The target is a helix-turn-helix transcriptional regulator from Actinomycetes, with the sequence: MAIVVDLDVLLTRRGMSVGAFADAVGITPANVAVLKNGRAKAVRFTTLDAICRTLGCQPGDVLRWVPDGDGTETAGTGA

The starting binder is an antibody Fv: VH: QVQLVQSGAEVKKPGASVKVSCKAFGYTFTAYFLHWVRQAPGQGLEWVGWIHPDIGYTNYAQKFQGRVTMTRDTSISTAYMELSRLRSDDTAVYYCAREKGGSLILDIWGQGTMVTVSS VL: DIQMTQSPSSVSASVGDRVTIACRASESISKYLNWYQQRPGKAPQLLIYAASNLESGVPSRFSGSGSGTDFTLTINSLQPEDFATYYCQQYYDFGLTFGGGTKLEIK

A model of the two together, with the target as the first chain:
Amino acid sequence: MAIVVDLDVLLTRRGMSVGAFADAVGITPANVAVLKNGRAKAVRFTTLDAICRTLGCQPGDVLRWVPDGDGTETAGTGA
Amino acid sequence: QVQLVQSGAEVKKPGASVKVSCKAFGYTFTAYFLHWVRQAPGQGLEWVGWIHPDIGYTNYAQKFQGRVTMTRDTSISTAYMELSRLRSDDTAVYYCAREKGGSLILDIWGQGTMVTVSS
Amino acid sequence: DIQMTQSPSSVSASVGDRVTIACRASESISKYLNWYQQRPGKAPQLLIYAASNLESGVPSRFSGSGSGTDFTLTINSLQPEDFATYYCQQYYDFGLTFGGGTKLEIK
Repeated sequence: MAIVVDLDVLLTRRGMSVGAFADAVGITPANVAVLKNGRAKAVRFTTLDAICRTLGCQPGDVLRWVPDGDGTETAGTGA
Repeated sequence: QVQLVQSGAEVKKPGASVKVSCKAFGYTFTAYFLHWVRQAPGQGLEWVGWIHPDIGYTNYAQKFQGRVTMTRDTSISTAYMELSRLRSDDTAVYYCAREKGGSLILDIWGQGTMVTVSS
Repeated sequence: DIQMTQSPSSVSASVGDRVTIACRASESISKYLNWYQQRPGKAPQLLIYAASNLESGVPSRFSGSGSGTDFTLTINSLQPEDFATYYCQQYYDFGLTFGGGTKLEIK
């Protein structure tokens, strides 16, 4: 998959449970699991807005493009 | 300009509680996580926890779990930290600090509130 | 649990000197390290974030470097206002932890 969702790292760094995050964003824990494991086919801008508000971050911290054949991960910026 | 202004010094006896306030000026209070960090006299910095001022969610360092409560009143752009069952080793300066853009980087600090716990 | 160790705990130096302060993490934290300056009787102030980025308004005589476990704060040509205590802080994993501090004193 060319777009990676780095939600797991952001939640771990924050110490935020899936349940608390799902409640704050207004989506189901099942949808959080799909986002968290990188299996989401789409994300609505309204959902992305809620994610960014909840985590206090930018869309680029949540979504990362990985070129095909490059297994080297670039971690989200701490800025 | 952008600043955090904290309530005045407190003197408490062991077993009491203290509630420190932190008022934000010059920025959108609800857009930034707020942290509390303390510093015992002559010692280093110790993280207490954070609050998300918009949704009210909190996360505390394990050492303080069960004794600290962080709250806010968004109508007056003010955060609070309450620490209960005080003991002498809770004597410290308590700082509030704003988190820069969801980054866990603390860019704006309050002036500090000295809390002294003595019998 | 990531422990941050600063060295030295204190250093004496003169105005104009170059000073280097070290911070070591107990495990790799990539570049997720901040540096703060605390002048006597004042709150800490952010100097450097993400190991090497100067915060707005911080003089260019301050620089940060490192990645993984070993990090360095360098102050070129010390000024009188630089005599303070310096703290590193990791944010790689849950729980912000600070180093023990390095006190920079005038010789």

Numbering is sequential along each chain; binder residues carry the prefix H: (heavy) or L: (light), and target residues have none. The site centers on two helix ends, one at Arg13 and Arg14, leading into Gly15 and Met16, and the other at Arg53 to Leu55, leading into Gly56. In the starting design, H:Phe33 lies across both, while H:Glu99 forms a salt bridge with Arg14 and H:Asp54 with Arg53. H:Trp50, H:His52 and H:Asn59 hydrogen-bond to the target backbone.

All structures and binding effects are computed, not measured. Each mutant is built on and compared with the best design so far, called the template.

The first mutant is H:H52N + H:L104P. H:His52 hydrogen-bonds to the backbone of Arg53 and Thr54 and rests on Thr54; H:Leu104 lies against Arg13 and Arg14. Introducing the pair gives a predicted improvement in binding, and it becomes the template. H:Asn52 keeps the backbone bonds, while H:Pro104 only grazes Arg14. H:Gly102 loses its bond to Arg14, but H:Ile55 now meets Thr54 and L:Phe94 bonds to Thr12, backbone to backbone. A compact amide may fit better, or proline may stiffen CDR-H3; the effects cannot be separated.

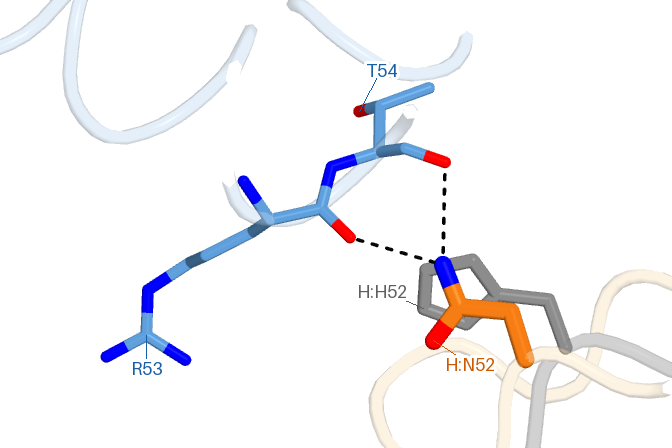
H:H52N, with the old side chain in gray, the new one in orange, and target residues Arg53 and Thr54 in blue. In every panel, a dashed line is a polar contact in that particular model; the text follows the consensus of the predictions, so the two can differ.

In H:N59D + H:G101L + H:I105E, the original asparagine bonds to the backbone of Arg14 and Gly15, the glycine brushes Gly56 and the isoleucine contacts Ala79. The predicted binding outlook is strongly negative, and the template stands. No reliable pose emerges, so contacts offer no explanation. One possibility is that aspartate cannot donate hydrogen bonds to backbone carbonyls as asparagine can.

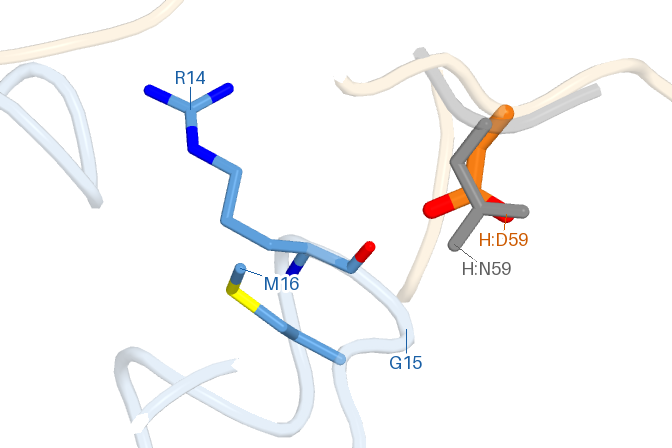
H:N59D beside Arg14, Gly15 and Met16.

Consider H:N59T, which alters that same partner of Arg14 and Gly15 on its own. It is predicted to hurt binding and is dropped. Threonine bonds to Arg14 only, and although H:Trp50 gains contact with Arg13, L:Phe94 loses its Thr12 bond and its packing against Arg14. The shorter side chain probably cannot span this turn of the backbone.

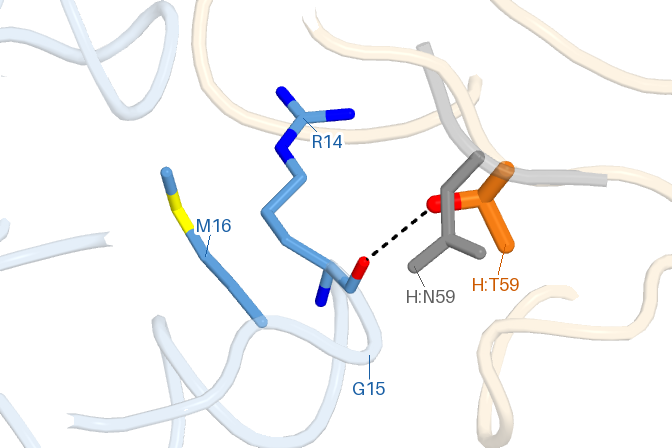
H:N59T beside Arg14, Gly15 and Met16.

H:F33N replaces the CDR-H1 ring that lies against Arg14, Leu55 and Gly56. The swap brings a large decline in predicted binding and is not kept. The mutant cannot be placed on the target with confidence. A small polar amide is presumably a poor substitute for a broad nonpolar face joining the two helix ends.

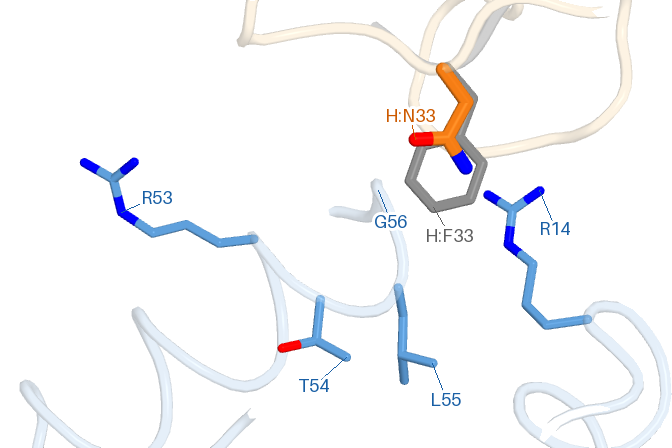
H:F33N laid onto the template's pose, with Arg14 and Arg53 to Gly56.

L:K31L + L:F94G changes a lysine that skims Gly76 and the phenylalanine that covers Arg14 and Gly15 while bonding to Thr12. The binding outlook is likely neutral by prediction, and the template is retained. L:Leu31 makes no lasting contact and H:Asn59 loses its Gly15 bond, but L:Gly94 preserves the backbone bond to Thr12. The ring itself therefore appears dispensable.

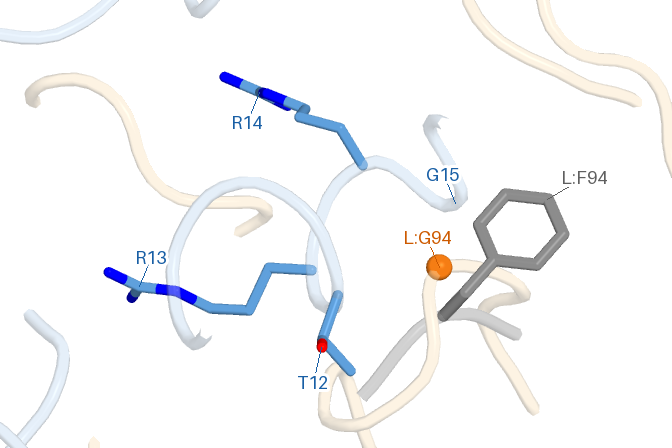
L:F94G with Thr12 to Gly15.

In H:I55L + L:D93K + L:L96W, the outgoing isoleucine rests on Thr54, the aspartate just reaches Thr12 and Arg13, and the leucine has no stable contact. The combination is predicted to help binding and becomes the template. H:Leu55 covers both Arg53 and Thr54, L:Lys93 lies against Thr12, and L:Trp96 packs against Arg13 and bonds to its backbone. The indole plausibly fills unused space while supplying a hydrogen-bond donor, although any of the swaps may contribute.

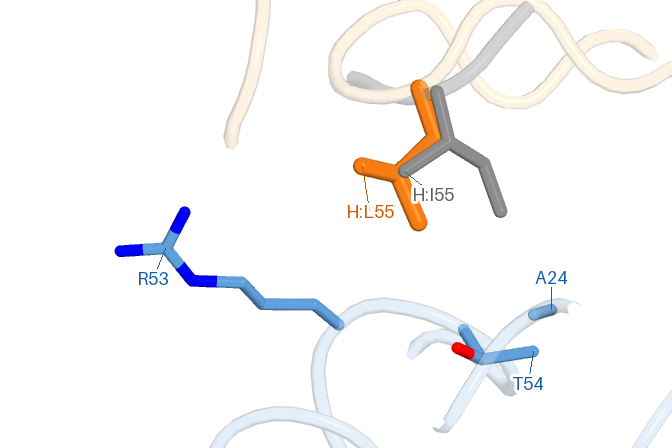
H:I55L near Ala24, Arg53 and Thr54.

H:Y57L exchanges a CDR-H2 tyrosine that sits on Ala24. Introducing leucine yields an improvement in predicted binding, and the swap is carried forward. H:Leu57 makes only glancing contact with Met16, Ala24 and Thr54, so added packing does not explain the gain. A smaller nonpolar residue may simply be easier to accommodate among them.

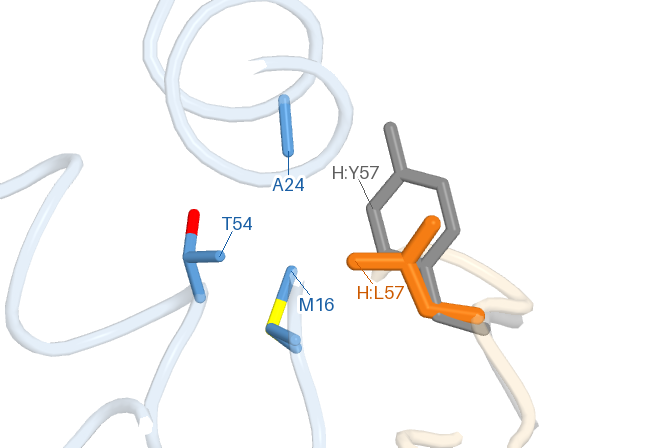
H:Y57L among Met16, Ala24 and Thr54.

Next is H:G101F + L:Y91D + L:F94V. H:Gly101 has no persistent contact, L:Tyr91 lies on Arg13 and bonds to the Ala79 backbone, and L:Phe94 engages Thr12, Arg14 and Gly15. The computed binding outlook is negative, so the template stays. H:Phe101 reaches Gln58, L:Asp91 forms a salt bridge with Arg13, and L:Val94 still covers Arg14 and Gly15. However, the backbone of Thr12 loses its bond to L:94, that of Arg13 to L:Trp96, and that of Ala79 to L:91, which may outweigh the new charge pair.

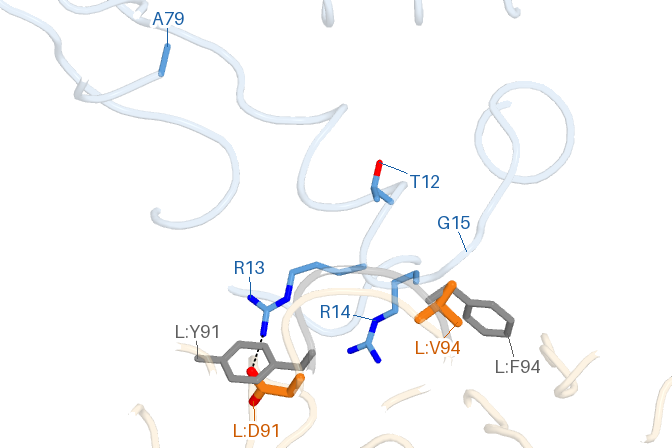
L:Y91D + L:F94V with Thr12 to Gly15 and Ala79.

Consider the same light-chain pair in H:P53A + L:Y91D + L:F94V, where the replaced proline has no regular target partner. This mutant is expected to hurt binding and is set aside. H:Ala53 finds no partner either. The Arg13 salt bridge forms again, while L:Val94 touches only Gly15 and lacks the Thr12 bond. The recurrence suggests that the shared swaps are responsible.

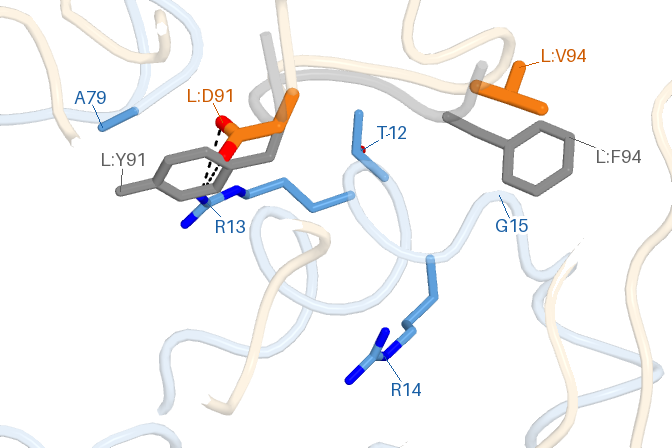
L:Y91D + L:F94V in the H:P53A mutant, with Thr12 to Gly15 and Ala79.

H:D54G + L:Y91D + L:F94V combines that pair with removal of the aspartate that bridges to Arg53. The result is a decline in modelled binding, and the template is unchanged. The pose shifts, the Arg53 bridge and Thr12 bond disappear, and H:Trp50 no longer lies against Arg14. Because the light-chain pair is present, the cost of H:D54G itself is unclear.

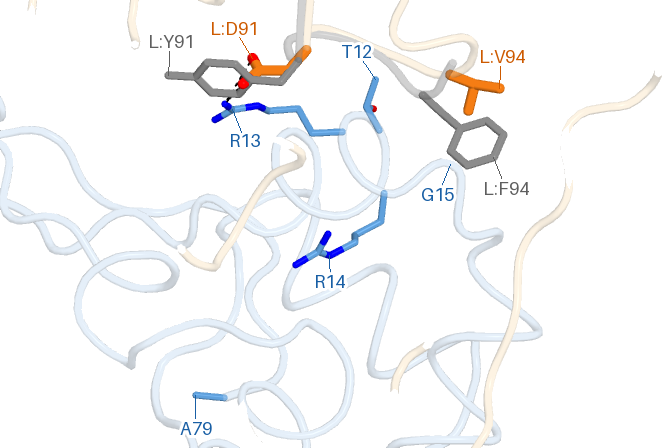
L:Y91D + L:F94V in the H:D54G mutant, with Thr12 to Gly15 and Ala79.

H:E99V replaces the CDR-H3 glutamate paired with Arg14. Its predicted binding outlook is sharply negative, and it is discarded. Valine makes no sustained contact, and the binder moves on the target. Arg14 is flanked by the aromatic H:Phe33, H:Trp50 and L:Phe94, so it probably needs a countercharge to settle there.

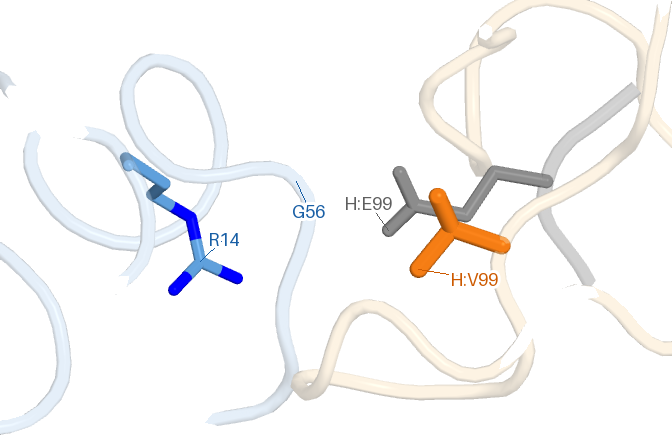
H:E99V with Arg14 and Gly56.

Turning to H:D54G + H:P104F + H:L106I, the aspartate pairs with Arg53, the proline now rests on Arg13, and the leucine has no consistent contact. The swaps leave predicted binding essentially unchanged and are not adopted. H:Phe104 spreads over Leu10, Arg13 and Arg14, H:Ile106 stays uninvolved, and L:Tyr32 takes over from L:Trp96 at Arg13. Either the lost Arg53 bridge matters little, or the new packing offsets it.

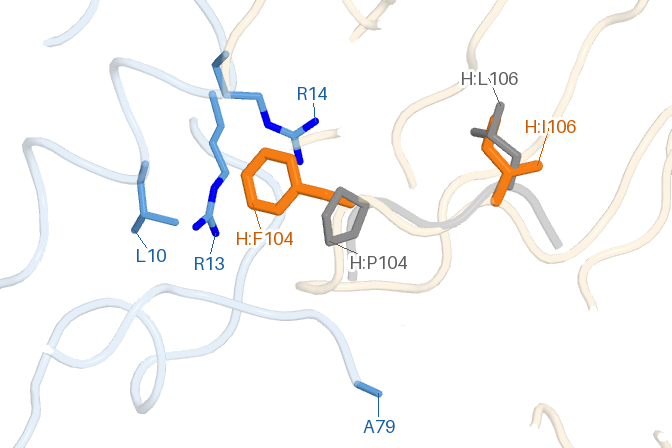
H:P104F + H:L106I with Leu10, Arg13, Arg14 and Ala79.

H:W50Q + H:G102H + L:W96D replaces two tryptophans and a glycine. H:Trp50 bonds to the Arg14 backbone and covers Arg14 and Met16, L:Trp96 similarly holds Arg13, and H:Gly102 brushes Gly56, Asp61 and Ala79. Introducing the set produces a decline in predicted binding, and it is not retained. H:His102 contacts Gly56 to Gln58 and bonds to Gln58, but H:Gln50 scarcely reaches Arg14 and L:Asp96 disengages. The added loop contacts apparently cannot make up for the indoles.

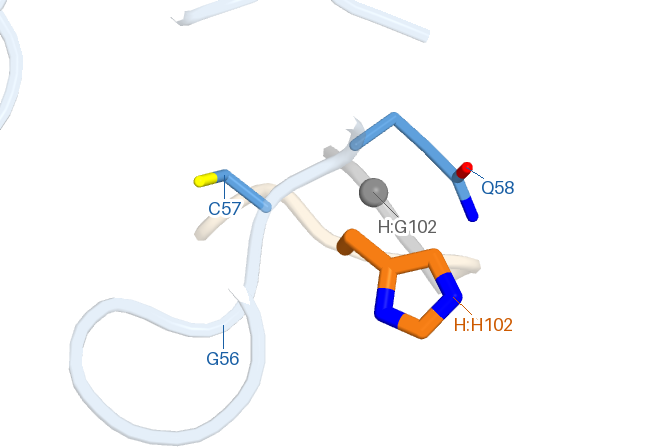
H:G102H beside Gly56, Cys57 and Gln58.

H:F33Q + L:F94W alters the ring over Arg14, Leu55 and Gly56 together with the residue at Thr12, Arg14 and Gly15. The modelled binding outlook is strongly negative, and the template remains. No trustworthy pose is obtained. The resemblance to H:F33N points to the loss of H:Phe33, although the bulk of tryptophan may also contribute.

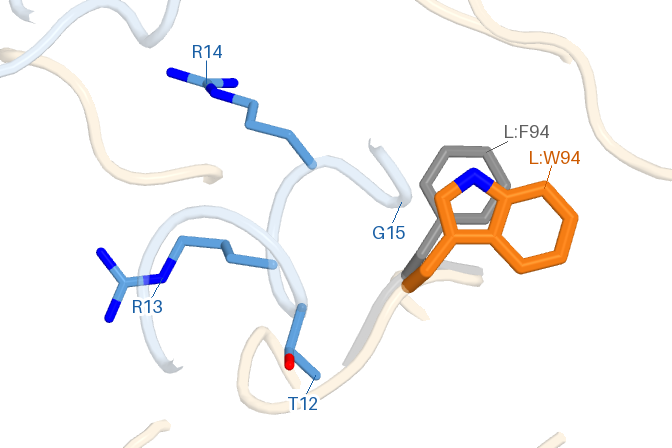
L:F94W laid onto the template's pose, with Thr12 to Gly15.

Consider H:I105V + L:Y91D, which changes an isoleucine now without regular contact and the tyrosine at Arg13 and Ala79. It does not appreciably change predicted binding and is not carried forward. H:Val105 remains disengaged, and L:Asp91 bonds to Arg13 through its own backbone, without a salt bridge. L:Trp96 loses its Arg13 bond here too, so that loss seems tolerable. The earlier declines with L:Y91D + L:F94V thus more likely reflect valine, alone or with the aspartate. Since glycine is tolerated at L:94, the branched valine may disturb the backbone geometry needed to reach Thr12.

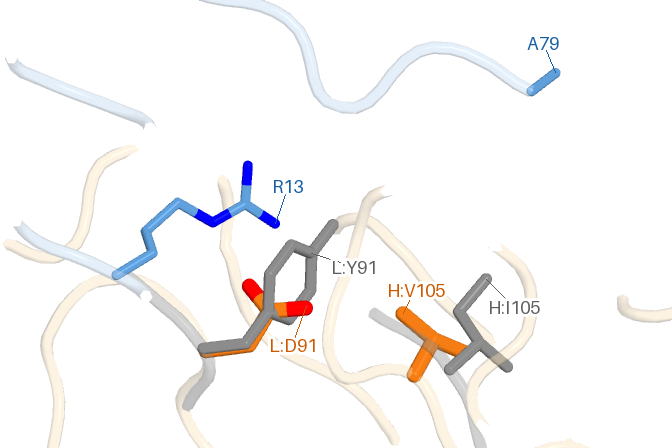
H:I105V + L:Y91D with Arg13 and Ala79.

In H:L57N + H:N59R + H:E99D, the leucine lightly contacts Met16, Ala24 and Thr54, the asparagine bonds to the backbone of Arg14 and Gly15, and the glutamate pairs with Arg14. Together the swaps give a large decline in predicted binding and are rejected. H:Asp99 keeps the salt bridge and H:Asn57 grazes Met16, but H:Arg59 holds only Gly15, and the bonds from L:Phe94 to Thr12 and L:Trp96 to Arg13 vanish. Arginine may crowd CDR-L3, or the shorter acid may displace Arg14; no single swap can be blamed.

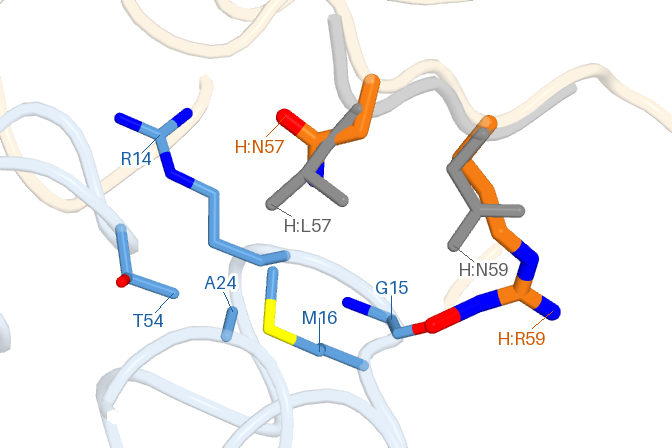
H:L57N + H:N59R with Arg14, Gly15, Met16, Ala24 and Thr54.

The best design overall carries H:H52N + H:I55L + H:Y57L + H:L104P + L:D93K + L:L96W. It is predicted to bind far better than the starting Fv, with moderate confidence in the modelled interface. Its sequence is: VH: QVQLVQSGAEVKKPGASVKVSCKAFGYTFTAYFLHWVRQAPGQGLEWVGWINPDLGLTNYAQKFQGRVTMTRDTSISTAYMELSRLRSDDTAVYYCAREKGGSPILDIWGQGTMVTVSS VL: DIQMTQSPSSVSASVGDRVTIACRASESISKYLNWYQQRPGKAPQLLIYAASNLESGVPSRFSGSGSGTDFTLTINSLQPEDFATYYCQQYYKFGWTFGGGTKLEIK

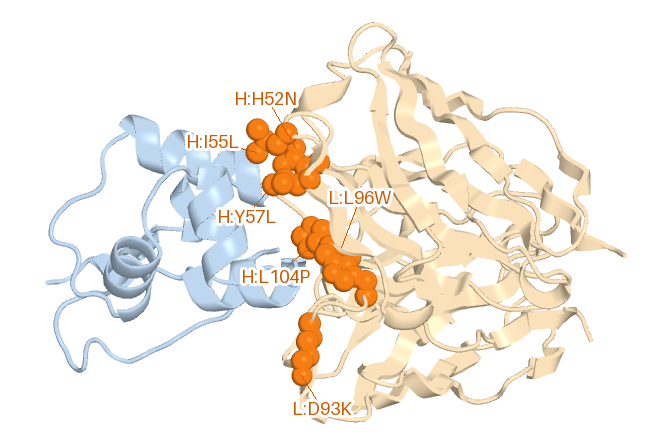
The final complex, with the target in pale blue, the binder in pale orange, and side chains that differ from the start as orange spheres.

The predictions favor a binder organized around Arg14, with glutamate at H:99 to pair with its charge and aromatic residues at H:33 and probably H:50 to enclose it. They also favor hydrogen bonds to the backbone at both helix ends, supplied by asparagines at H:52 and H:59 and by the main chain of L:94. Around this core, leucine is preferred to tyrosine at H:57. H:Leu55, L:Lys93 and L:Trp96 are favored as a group, and H:Pro104 together with H:Asn52. H:54, H:104 and L:91 appear more permissive in the combinations tested.

The predictions disfavor a polar amide at H:33, loss of the acid at H:99 and replacement of H:Asn59. Less directly, they argue against valine at L:94 and against removing H:Trp50 and L:Trp96 together. Extra contacts at Gln58 or a salt bridge to Arg13 are not expected to compensate for a loosened hold on Thr12 to Gly15.